How does a protein grip a surface where greasy side chains lie among charged ones? The target, a sigma-70 family RNA polymerase sigma factor from Actinomycetes, offers a mostly helical site that mixes leucines, alanines and a tryptophan with several arginines and an aspartate. A binder has to cover the former without stranding the latter away from water or a partner.

Target sequence: MDDWFAAQVEQHGPDIHAYLSRRTAGGVADDLLGDVWVAAYGGRSGFDPDLGTPRAWLFGVARHVLHGYYRKHRLRSTMARVIGIDRPVDETAAIDSRLDAAALAPQLRTGLRALPAAERELLLLVAWENLSPTEAAQVLGIPAGTARSRLHRARQRMDERLSGSAQVEDETTRQEADR

Starting binder, a nanobody: QVQLVESGGGLVQAGGSLRLSCAASGNIFFFAIVGWYRQTPGSQRELVATIVGLGLLSAGNTNYVDSVKGRFTISGDNAKNTVYLQMSSLKPEDTAVYYCNLIGLNILPDYYESYWGQGTQVTVSS

Co-folded model of the target and the binder:
């Protein structure tokens, strides 16, 4: 068991650290990573390989630690900090790019801000953390079918917002207040 | 720190094919937008192809400059943090240094950050 746990730390540690780093500031990710290892070690007998992967299990512990940090410090959702939902986008910085690709980043941010919080969290576990939909379902404690349908809807909403035809209506759809 | 590793360039005869790769490593950032650019001496970099929102959208969200449409295909592999440019039916005018560009959304609060590879030479002989 202890050799198995040390192997999981070595194999998945960088991914867990990146997950925390994307959702916190300063040196907080380093401190939380330590908390993840303490919690995961203490709970390792509860891991069931028939119910999920070690990677998804560790992300579940990390999510629990991260959300505990937010409650303790009365912080807003991770998404507001990661994609700048709480602050206006600086149009001057975006305009400086003579690169056509950079002009689309504000549109992606706007689309992500407009998603329902549950859809956004699932989408980013898959897209940012490279979890499968089944693994993300394990992290969130939801059925795999629910995760797949929620992911499908999240992507549909993103597709619609980046089309030309829905942009005006998308400005009136807000999900940030539901935290 | 983020590092980009480009590969796949080289010398090829007109009508031939190459596949360029761009792998990202280091502190992981989210790929909001990925682009391939090319440049010849004395000219500004030209956008060749983009993927917007890799993994965030259900439909293909690629864009191409007109001169490569139907010949080049951009794609990505999230599991490998790698983006590709499949080039076919190559022409001498495609000769250039090709650069990949990755733009992350996880840089807050007021900026995104743009990362460039060092470039890979593609030379198409007549």

Every structure and effect here is computed, and nothing rests on a binding measurement. Residues are numbered sequentially along each chain, not by an antibody scheme. Each mutant is made from the running best, initially the starting binder.

## Mutant 1: F29Y and V52L

Binder Phe29 in CDR1 grazes target Arg22, while Val52 in CDR2 rests against target Leu104 and Leu108. With F29Y and V52L, would this be a poorer binder? No, it is predicted to be about as good, and the running best stays. Both new residues keep the old partners, and binder Leu56 also reaches target Leu108, to no evident benefit.

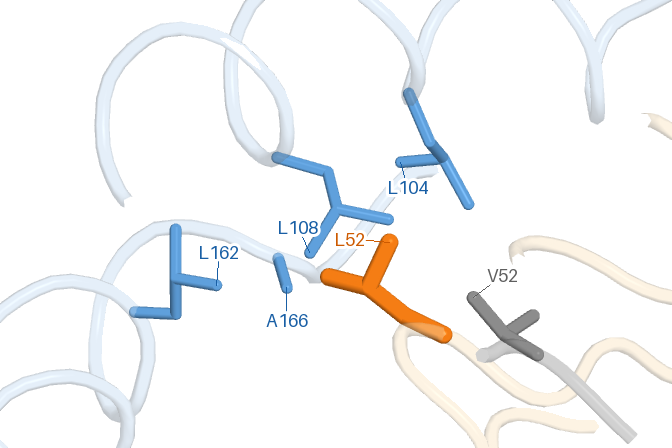
V52L beside target Leu104 and Leu108, with the old side chain gray, the new one orange and target residues blue. Only one of the repeated predictions is pictured each time, with dashes for its possible hydrogen bonds; only those that persist from model to model count as bonds in the text.

## Mutant 2: P109E

Binder Pro109 in CDR3 has no lasting target contact. Does P109E give better affinity than the running best has? No, predicted affinity is about equal, and the edit is left behind. The glutamate finds no steady partner either, which may explain the indifference. Elsewhere, binder Leu108 meets target Arg23, and binder Ile33 leaves target Leu108.

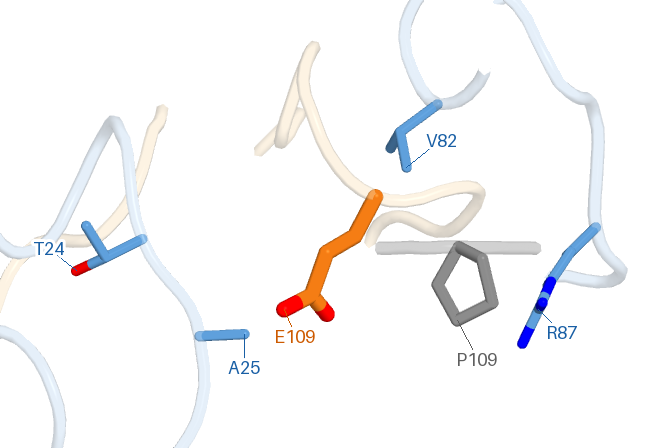
P109E with target Thr24, Ala25, Val82 and Arg87.

## Mutant 3: I28Q

Binder Ile28 in CDR1 only brushes target Arg22. Would you keep the I28Q variant or drop it? Either would do, since modelled binding hardly moves, and Ile28 stays. Glutamine brushes the same arginine, a contact probably too slight for polarity to matter.

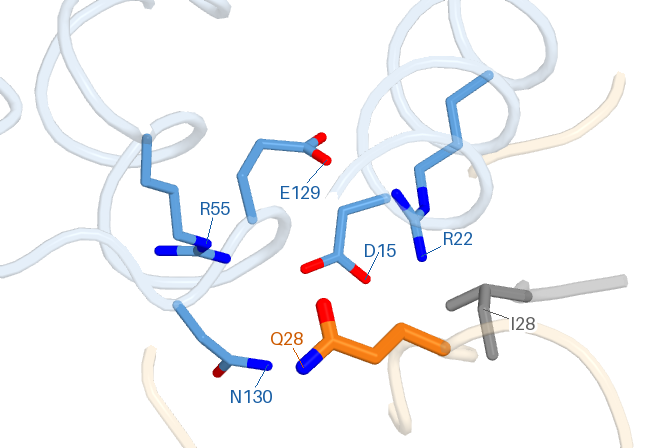
I28Q near target Arg22 and Asn130, with the old binder laid onto the new pose.

## Mutant 4: F30V

Binder Phe30 in CDR1 lies against target Trp128. What does F30V do to binding? Nothing notable in the prediction, so it is not carried forward. In a shifted pose, valine touches target Trp128 and Arg22, and binder Ile107 meets target Val82. The binder's aromatic ring appears dispensable.

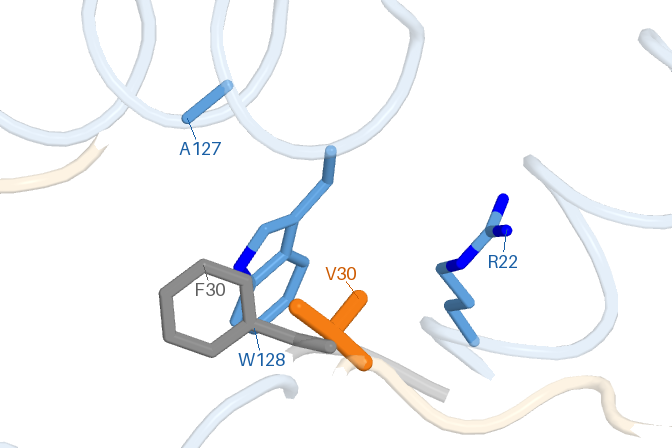
F30V with target Arg22, Ala127 and Trp128.

## Mutant 5: T50D

Thr50, in the binder's framework, sits against target Ala101. Is there any binding penalty from T50D? Yes, a large predicted one, and the edit is dropped. The mutant cannot be placed reliably on the target, so its contacts are unknown. A likely cause is the cost of burying a carboxylate against alanine, whose methyl group cannot replace the lost water.

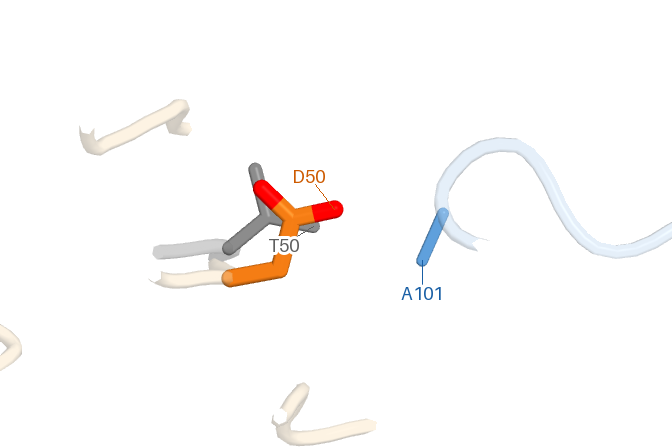
T50D beside target Ala101, with the mutant laid onto the earlier design's pose.

## Mutant 6: L56W

Binder Leu56 in CDR2 nestles against target Leu112 and Leu123. Does the L56W variant still hold on as well as before? No, it is predicted to hold less well, so leucine stays.

Tryptophan touches target Leu123, Ala127 and Met158, and the pose moves. New contacts form in CDR1 and CDR3, but binder Phe30 leaves target Trp128, binder Leu57 leaves target Met158, and binder Ser58 loses its backbone hydrogen bond to target Asp159. The indole seems too bulky to fit without dislodging its neighbours.

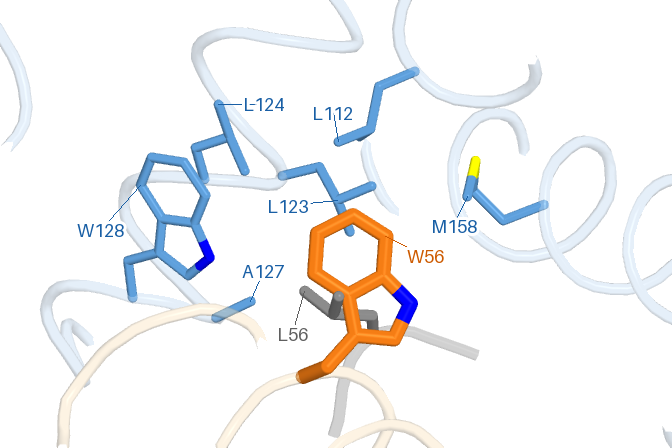
L56W among target Leu112, Leu123, Ala127 and Met158, with the old binder laid onto the new pose.

## Mutant 7: D110H

Binder Asp110 in CDR3 makes only glancing contact with target Arg87. Suppose D110H were present: would the binder be poorer? Yes, far poorer by prediction, and aspartate stays. No dependable bound arrangement emerges. The faint original contact does not explain so large a loss, though a negative charge may matter near this arginine-rich surface.

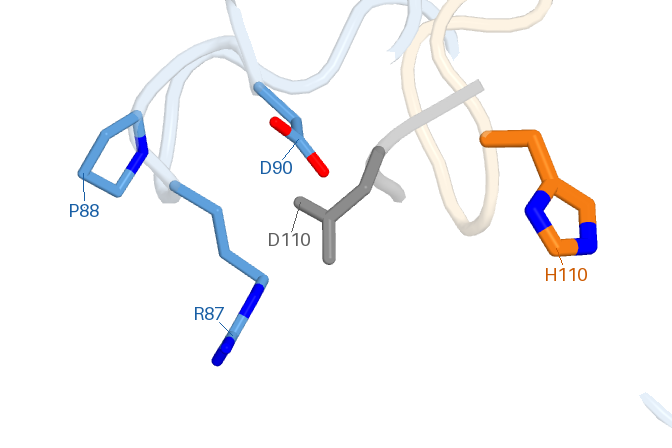
D110H near target Arg87, Pro88 and Asp90, with the mutant laid onto the earlier design's pose.

## Mutant 8: L105Y

Binder Leu105 in CDR3 leans on target Ala105 and Leu108. Does L105Y improve on the affinity of the running best? No, computed affinity is poorer, and the edit is discarded. Tyrosine reaches target Arg109, Leu112 and Trp128 instead, the binder repositions, and its Val52 loses target Leu108. The larger ring probably cannot use the space that leucine fills.

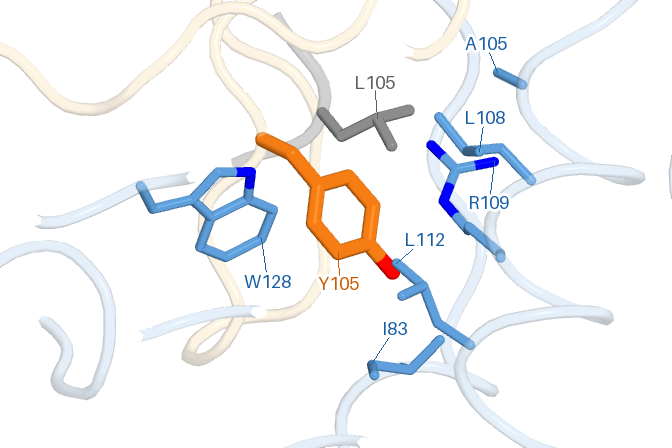
L105Y with target Ala105, Leu108, Arg109, Leu112 and Trp128.

## Mutant 9: S58E and D110I

Binder Ser58 in CDR2 hydrogen-bonds to target Asp159 through both backbone and side chain, while binder Asp110 skims target Arg87. Would you keep a variant with S58E and D110I? Drop it, because predicted binding suffers badly. There is no trustworthy pose to inspect. Glutamate may repel target Asp159, and isoleucine, like histidine earlier, removes the acid at binder position 110, but the two effects cannot be separated.

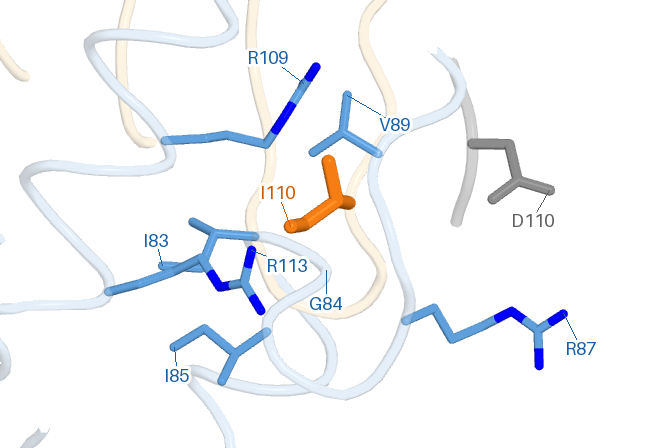
D110I near target Arg87, Arg109 and Arg113, with the mutant laid onto the earlier design's pose.

## Mutant 10: V52L

Binder Val52 touches target Leu104 and Leu108. What does V52L do to binding by itself? It weakens modelled binding, so valine stays. Leucine retains only target Leu104, suggesting that shape matters as well as greasiness. In the first mutant it kept both partners at no overall cost, so F29Y may compensate, although the contacts do not show how.

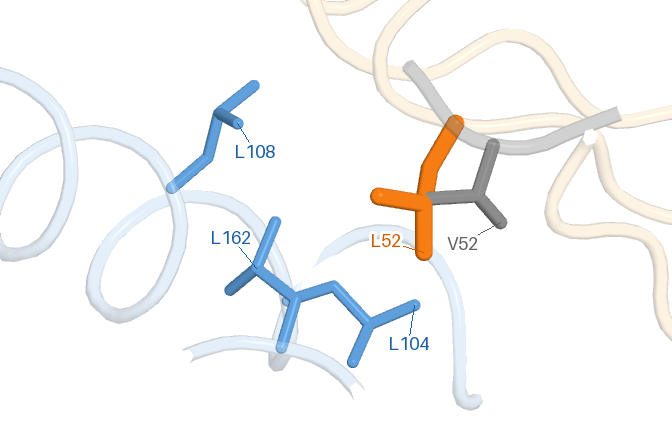
V52L with target Leu104, Leu108 and Leu162.

## Mutant 11: G55V

The backbone of binder Gly55 in CDR2 hydrogen-bonds to target Arg155. Does G55V carry a binding penalty? Yes, one is predicted, and glycine stays. Valine preserves the bond and adds contact with target Ala127, but the pose changes. Glycine may allow a close approach or a loop shape that a branched side chain hinders.

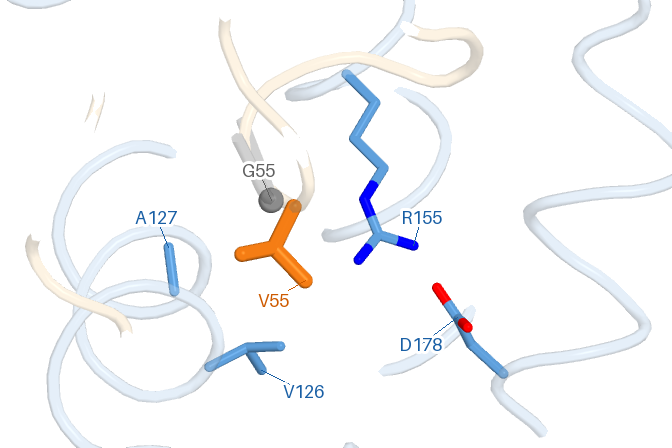
G55V with target Val126, Ala127 and Arg155.

## Mutant 12: L105V and P109F

Binder Leu105 contacts target Ala105 and Leu108, while binder Pro109 has no regular partner. With L105V and P109F, does the binder hold on as well as before? Yes, about as well in the model, and the running best is unchanged.

Valine moves to target Arg109 and phenylalanine finds target Ala25. Binder Ile107 gains target Leu112 as binder Val52 loses target Leu108, so gains and losses may cancel.

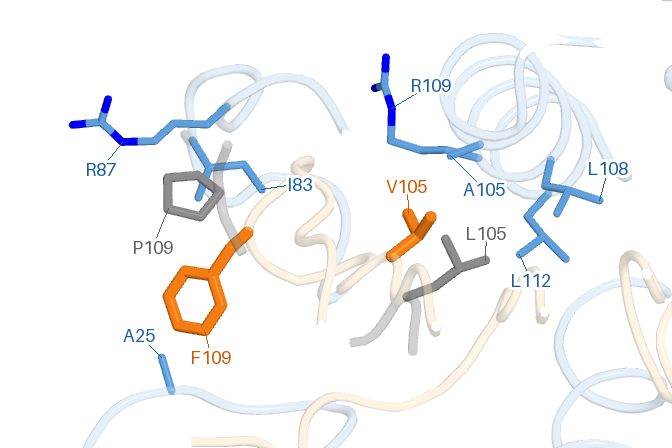
P109F and L105V with target Ala25, Ala105, Leu108 and Arg109.

## Mutant 13: F30G

Binder Phe30 still rests on target Trp128. Suppose F30G removed its side chain: would the binder be poorer? No, it is predicted to be better, and this mutant becomes the running best.

Glycine only skims target Arg22 and Trp128, while binder Asn106 gains contact with that arginine. Since valine here made little difference, the benefit may come from clearing the space entirely or from glycine's backbone freedom.

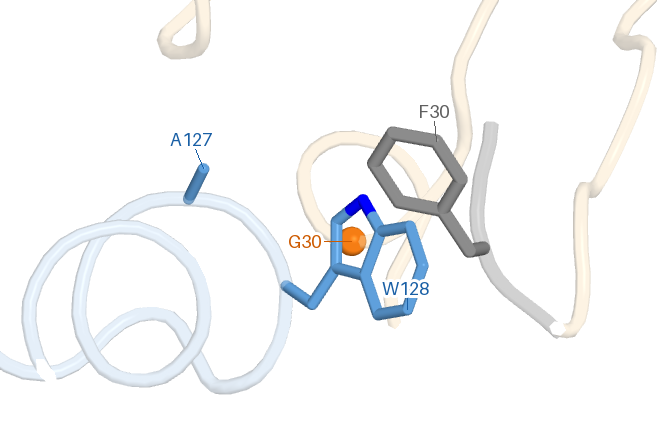
F30G beside target Ala127 and Trp128.

## Mutant 14: Y111E

Binder Tyr111 in CDR3 has no persistent contact with the target. Does Y111E give better affinity than the running best has? Yes, predicted affinity improves, and the edit is carried forward with F30G.

Glutamate lightly touches target Arg109. As the pose adjusts, binder Phe31 makes a backbone hydrogen bond to target Trp128, and binder Leu56 reaches target Leu108. Attraction to the arginine may help, as may the new seating.

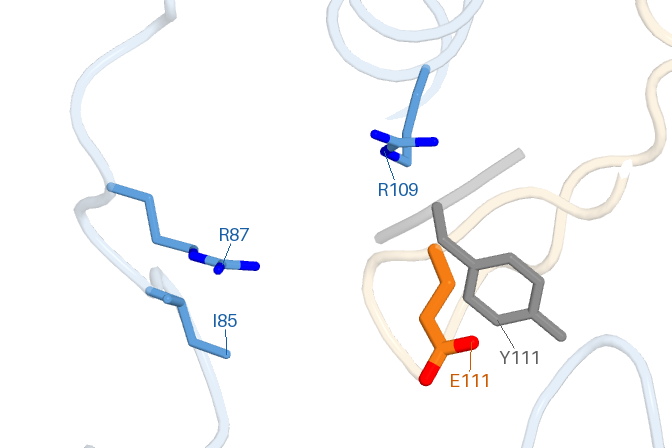
Y111E with target Ile85, Arg87 and Arg109.

## Mutant 15: Y112D

Binder Tyr112 in CDR3 now lies against target Ala105. Would you keep Y112D or drop it? Drop it, as computed binding suffers.

Aspartate forms a salt bridge with target Arg109, and binder Asn27 and Leu47 gain contacts. However, the tyrosine's packing is gone, along with the bond from binder Phe31 to target Trp128. A salt bridge must repay the cost of taking two charges partly out of water, and this one apparently cannot cover those losses too.

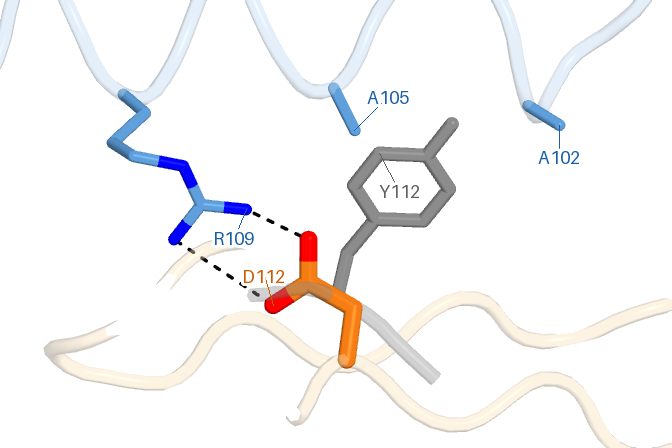
Y112D with target Ala102, Ala105 and Arg109.

## Mutant 16: I28T and P109E

In the running best, binder Ile28 touches target Ala18 and binder Pro109 touches target Ala25. What do I28T and P109E together do to binding? They are predicted to strengthen it, and both are kept.

Threonine meets target Ser21, while glutamate stays against target Ala25 and adds a backbone hydrogen bond to target Arg113. Binder Asn106 bonds to the backbone of target Ser21 and Thr24, and binder Ile107 trades target Trp128 for Leu112. A better-seated CDR3 may explain the gain, but neither edit can claim it alone. P109E was neutral in the starting binder, so any benefit from it seems to depend on other edits.

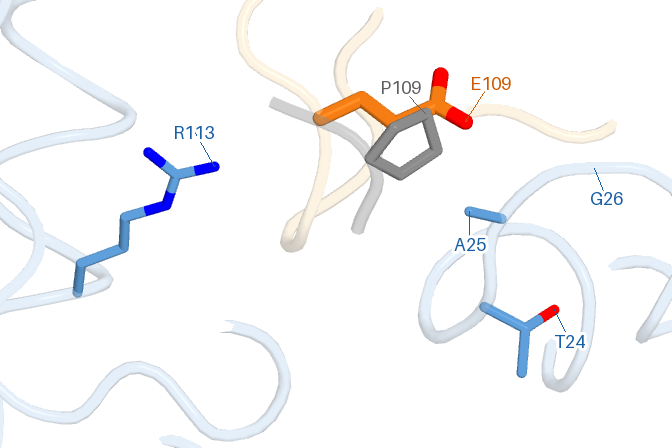
P109E with target Thr24, Ala25, Gly26 and Arg113.

## The resulting design and its lessons

The overall best carries I28T, F30G, P109E and Y111E. It is predicted to bind far better than the starting binder, with a confidently modelled interface.

Final sequence: QVQLVESGGGLVQAGGSLRLSCAASGNTFGFAIVGWYRQTPGSQRELVATIVGLGLLSAGNTNYVDSVKGRFTISGDNAKNTVYLQMSSLKPEDTAVYYCNLIGLNILEDEYESYWGQGTQVTVSS

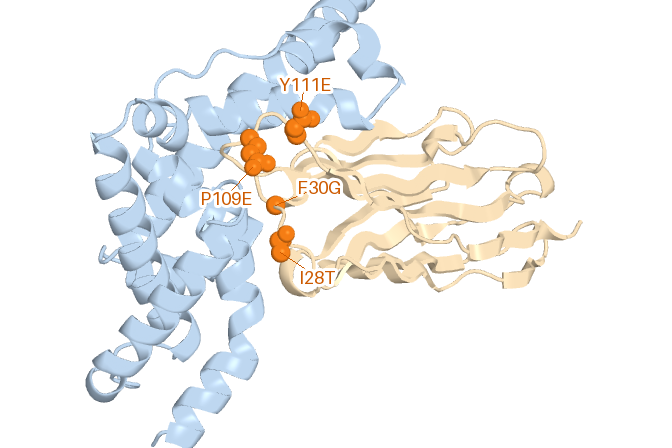
The whole final complex, with the target pale blue, the binder pale orange and side chains that differ from the start as orange spheres.

The predictions favor a hydrophobic centre of moderately sized side chains. Binder Ile33, Ile103 and Leu105, joined by Tyr112, cover the target helix from Ala101 to Arg109, while binder Leu56 sits among target Leu108, Leu112, Leu123 and Ala127. Nearby, small binder residues Gly55 and Ser58 hydrogen-bond to target Arg155 and Asp159 respectively.

They also favor glycine at binder position 30 and an acidic CDR3 stretch of Glu109, Asp110 and Glu111. Binder Asp110 forms a salt bridge with target Arg113, which also bonds to the backbone of binder residues 107 to 109, and binder Asn106 holds the target's backbone at Ser21 and Thr24.

On the binder, the predictions argue against large aromatics at 56 and 105, valine at 55, leucine at 52 on its own, aspartate at 50 or 112, and loss of the acid at 110. They favor acids facing the target's arginines, provided these do not replace side chains that cover its nonpolar helix face.